# A minibinder against Marinitoga CheX

The target was the chemotaxis phosphatase CheX from Marinitoga.

Target sequence: MERKKIIIGIKKSETVLRNLTGMDIIMEFDKLLISKLNNIINNKSYTLYQTAISKEKKWDFYFTMLSDEFLKFLALVEHYSQIDTIEAEDVLDSFLEIGNIICGNVISVLTSGHNEVKFAIPILLKSSEIKSLTVNAIKIKFEVKETDITGYLLFAFNEGDRNVY

Starting binder: MSEEEKIRKALELVRELAGAASLEEVRENSEIERVGDELIIFFDHEGREKIAILRGDTVTFIPDVSDSPFTIELGERIERRL

All structures and all effects on binding were computed, not measured.

## The binder's sheet face and pairing strand

The mutant with tryptophan in place of binder Glu31 and Phe42, and tyrosine in place of Val35, was predicted to bind far less tightly than the start. Glu31 had formed a salt bridge with target Lys4, while Val35 and Phe42 lay against the same target helix. No reliable pose emerged, but three bulkier side chains may have crowded this face.

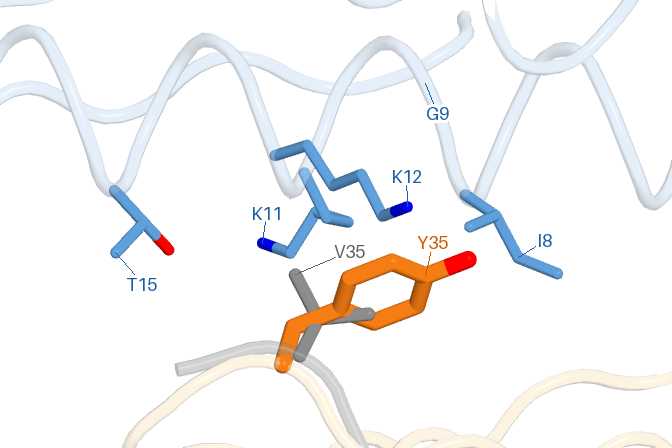
Tyrosine (orange) in place of Val35 (gray), overlaid on the earlier pose, with target Ile8, Lys11 and Lys12 (blue). Throughout, dashed lines are the polar contacts of just the one model drawn; the description keeps to bonds found in a majority of the models.

With valine in place of Leu74 and glutamine in place of Arg77, the binder was expected to bind much more weakly. Leu74 had rested on target Phe29 and hydrogen-bonded to the backbone of target Asp30, and Arg77 had paired with target Glu28 and Glu143. Shorter reach or lost charge could have been responsible.

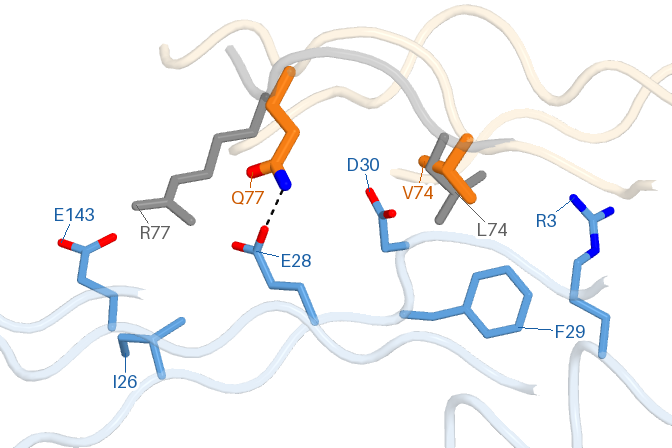
Valine in place of Leu74 and glutamine in place of Arg77, with target Glu28, Phe29 and Glu143.

It seemed that leucine in place of Glu38, alanine in place of Asp64, methionine in place of Leu74 and isoleucine in place of Glu79 left predicted affinity far lower. Nonpolar side chains could not preserve the salt bridges from Glu38 to target Lys11 and Arg18, or from Asp64 to target Arg3, which may have contributed.

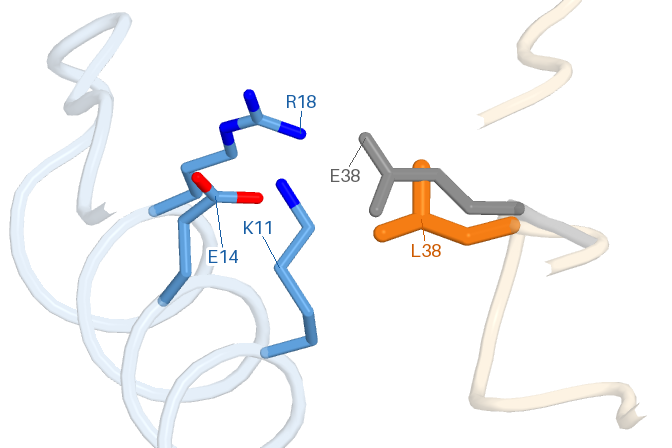
Leucine in place of Glu38, overlaid on the earlier pose, with target Lys11, Glu14 and Arg18.

With glutamate in place of Val35 and asparagine in place of Arg77, modelled binding went down sharply. Val35 had touched target Lys11 and Lys12. An acid might seem suited to those neighbours, but lysine's hydrocarbon stem also offers nonpolar packing. Losing the Arg77 salt bridges was another possible cause.

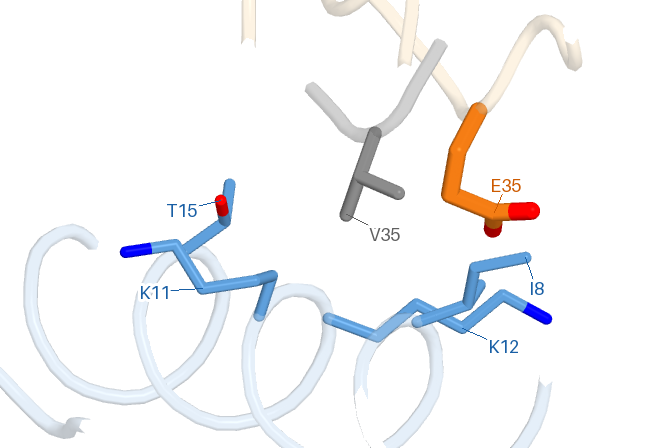
Glutamate in place of Val35, with target Ile8, Lys11 and Lys12.

The mutant with glutamate in place of Val35 and tyrosine in place of Phe42 was computed to associate far less readily than the running best. Arg77 was intact this time. Phe42 had nestled against target Lys4, Ile7 and Ile8, where an added hydroxyl might have been costly to bury.

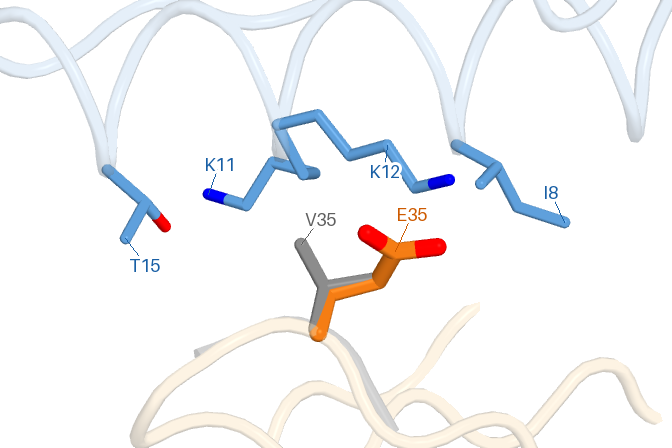
Glutamate in place of Val35, overlaid on the earlier pose, with target Lys11 and Lys12.

Carrying aspartate in place of Glu33, alanine in place of Val35, glutamine in place of Glu73 and isoleucine in place of Arg77, the binder was predicted to bind far less tightly. Glu33 had leaned on target Ile8, so shortening both it and Val35 plausibly thinned the packing along the helix. The charge of Arg77 was also gone.

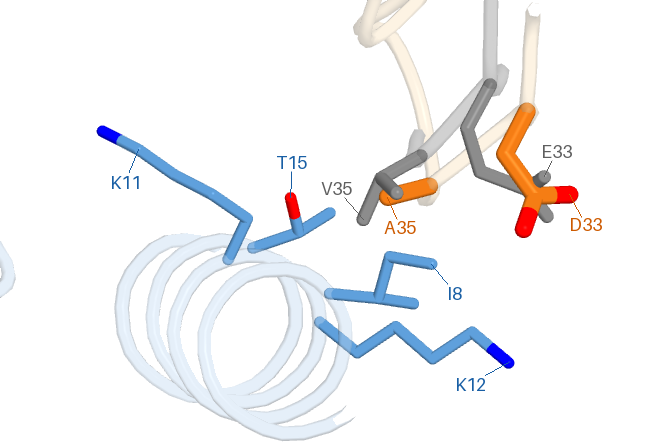
Alanine in place of Val35 and aspartate in place of Glu33, with target Ile8, Lys11 and Lys12.

Given glutamine in place of Arg55 and leucine in place of Thr71, the binder was expected to bind much more weakly. Arg55 had sat near the like charge of target Arg18 but also paired with target Asp24, so its removal perhaps cost more than it relieved. Thr71 had only grazed target Leu32.

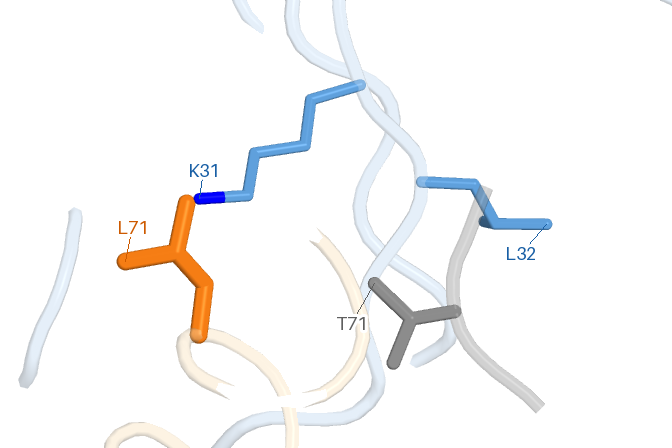
Leucine in place of Thr71, overlaid on the earlier pose, with target Lys31 and Leu32.

## The target's basic helix and its surroundings

Arginine in place of Glu38, leucine in place of Phe42 and lysine in place of Glu49 appeared to leave computed affinity far lower. Glu49 had formed salt bridges with target Arg3 and Lys4. Both charge reversals probably turned attraction to the helix into repulsion, while leucine offered less surface than the ring.

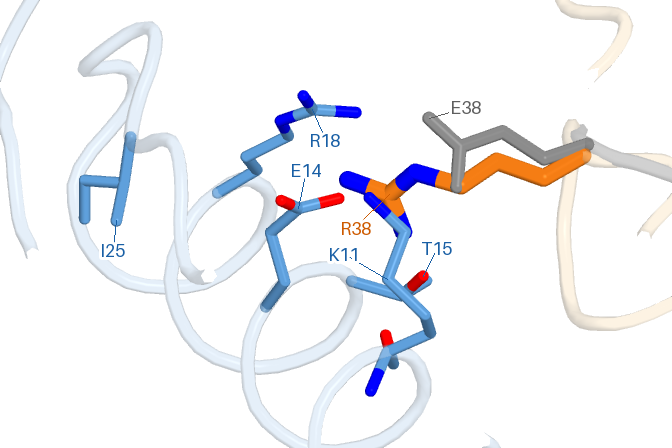
Arginine in place of Glu38, overlaid on the earlier pose, with target Lys11, Glu14 and Arg18.

With isoleucine in place of Glu16, tyrosine in place of Phe42 and phenylalanine in place of Glu73, predicted binding fell steeply. Glu16 had made no lasting contact, and Glu73 had only brushed target Asp30 and Lys31. That cast suspicion on the tyrosine without isolating it.

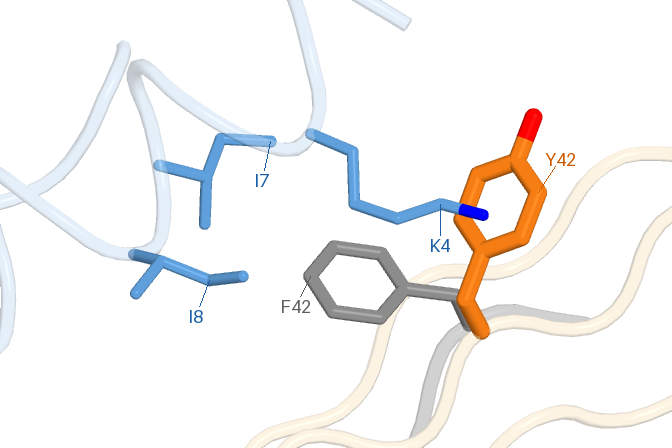
Tyrosine in place of Phe42, overlaid on the earlier pose, with target Lys4, Ile7 and Ile8.

A mutant with glutamate in place of Val35, tyrosine in place of Phe42 and lysine in place of both Leu74 and Gly75 was modelled as associating far less readily. It put polar or charged groups at three nonpolar contacts, which likely disturbed packing on the helix and on target Phe29.

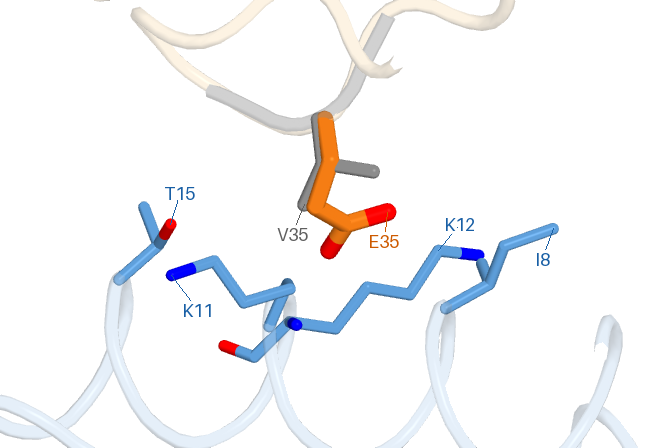
Glutamate in place of Val35, overlaid on the earlier pose, with target Ile8, Lys11 and Lys12.

## Around the target's Phe29 loop

The mutant with isoleucine in place of Leu74 and histidine in place of Arg77 was predicted to bind less tightly than the running best, a milder drop than the earlier ones. Isoleucine kept leucine's size and nonpolar character, perhaps softening the loss, but mostly neutral histidine was a poor substitute in salt bridges.

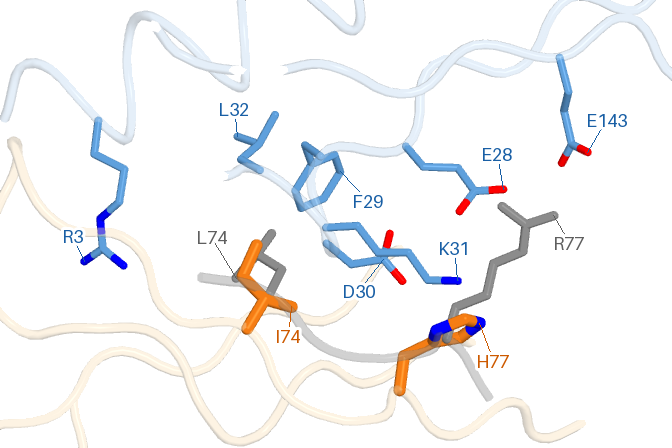
Isoleucine in place of Leu74 and histidine in place of Arg77, with target Glu28, Phe29 and Glu143.

With tryptophan in place of Phe42, alanine in place of Ile72 and tyrosine in place of both Arg55 and Arg77, the binder was expected to bind much more weakly. Ile72 had packed against target Arg3, Phe29 and Leu32. Alanine may have left a hollow there, alongside the loss of both arginines' salt bridges.

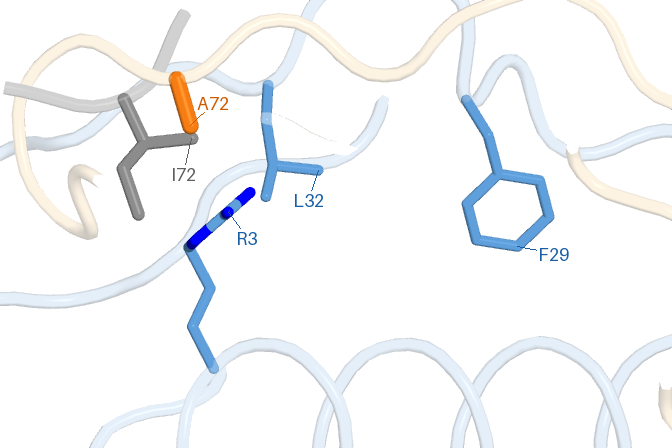
Alanine in place of Ile72, with target Arg3, Phe29 and Leu32.

It seemed that arginine in place of Glu38, aspartate in place of Glu73 and glutamate in place of Leu74 left modelled affinity far lower. Arginine near target Lys11 and an acid against target Phe29 were both plausible liabilities. No mutant so far had yielded a dependable pose, so these explanations rested on the contacts of the starting binder, still the running best.

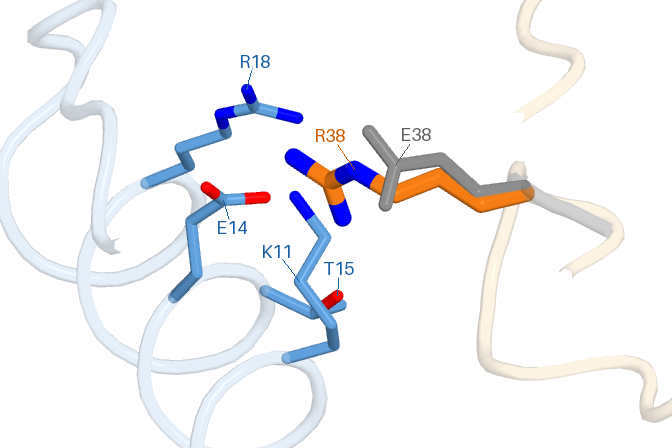
Arginine in place of Glu38, overlaid on the earlier pose, with target Lys11 and Arg18.

With aspartate in place of Glu49 and phenylalanine in place of Leu74, predicted binding went up, and both replacements were carried forward. Phe74 kept the backbone hydrogen bond and the contact with target Phe29, and added packing against target Ile7 and Asp30. Asp49 only skimmed target Arg3 and Lys4, and Arg77 stopped packing against target Glu28. The ring's wider reach probably outweighed those losses, though neither replacement was tested alone.

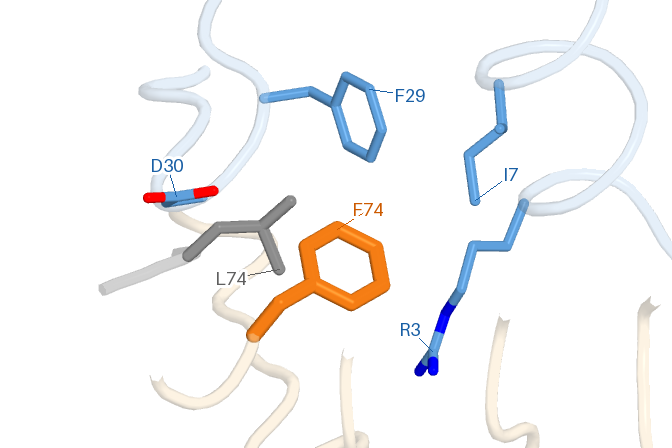
Phenylalanine in place of Leu74, with target Ile7, Phe29 and Asp30.

## The target's strand and helix face

The mutant adding isoleucine in place of Arg27, glutamate in place of Pro69 and serine in place of Thr71 was computed to associate more readily, and became the running best. Thr71 had lightly touched target Lys31 through Ile34, whereas Ser71 packed against target Lys31 and Leu33. Dropping a methyl group may have let the strands settle closer. Before and after, binder position 27 had no stable contact and position 69 only grazed target Ile34.

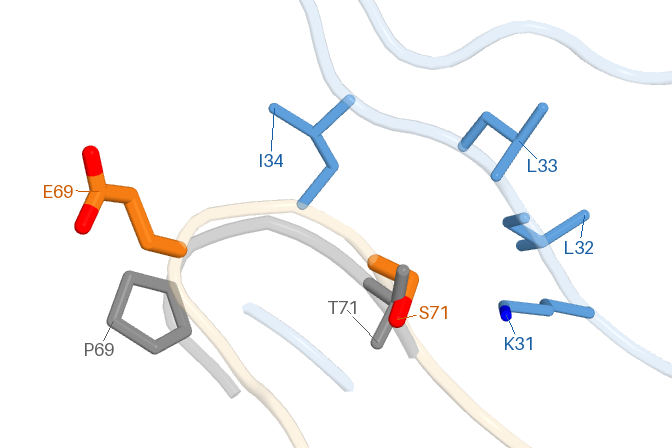
Serine in place of Thr71 and glutamate in place of Pro69, with target Lys31, Leu33 and Ile34.

With aspartate in place of Glu38, leucine in place of Ile40 and glutamate in place of both Asp44 and Asp64, the binder was predicted to bind more tightly than the running best, and all four replacements were kept. Asp38 retained the salt bridge to target Lys11 and now packed against it too, though still near the like charge of target Glu14. Leu40 reached target Ile8 as well as Lys11. Binder positions 44 and 64 had no persistent contact before or after, so a closer fit on the helix was the likeliest explanation.

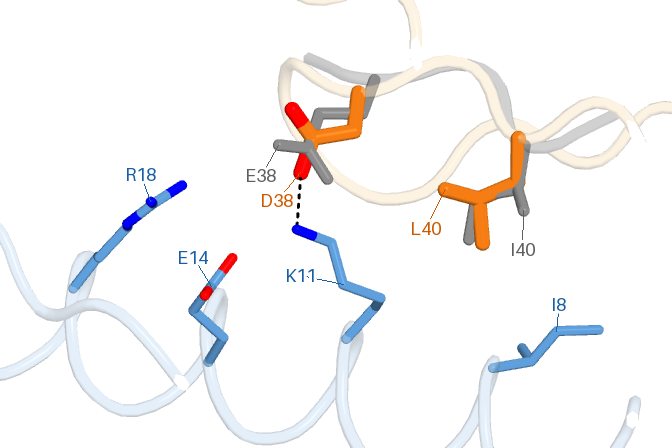
Aspartate in place of Glu38 and leucine in place of Ile40, with target Ile8, Lys11 and Glu14.

## The whole interface

This last mutant was the overall best, predicted to bind far more tightly than the start. It carried the new residues Ile27, Asp38, Leu40, Glu44, Asp49, Glu64, Glu69, Ser71 and Phe74.

Final binder: MSEEEKIRKALELVRELAGAASLEEVIENSEIERVGDDLLIFFEHEGRDKIAILRGDTVTFIPEVSDSEFSIEFGERIERRL

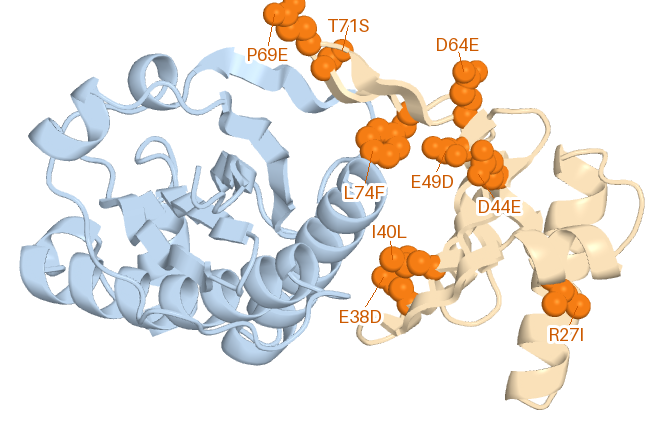
The final complex, with the target pale blue, the binder pale orange and changed side chains as orange spheres.

The predictions favored a nonpolar patch bordered by acids against the target helix. Binder Val35, Leu40, Phe42 and Ile51 covered target Ile7, Ile8 and the neighbouring lysines. Around them, Glu31 paired with target Lys4, Asp38 with target Lys11, and, in the final model, Asp49 and Asp67 with target Arg3.

They also favored backbone pairing of binder Phe70, Ile72 and Phe74 with target Ile34, Leu32 and Asp30, respectively. The preferred side chains along this stretch were small at 71, branched and nonpolar at 72, and aromatic at 74, with an acid at 73 for target Lys31 and arginine at 77, which ended up paired with target Asp30.

The predictions disfavored mutants with positive charge at binder positions 38 or 49, charge at 35 or 74, alanine at 72, or any tested replacement of Val35, Phe42, Arg55 or Arg77. Because every mutant combined several replacements, these preferences remained inferences at any single position.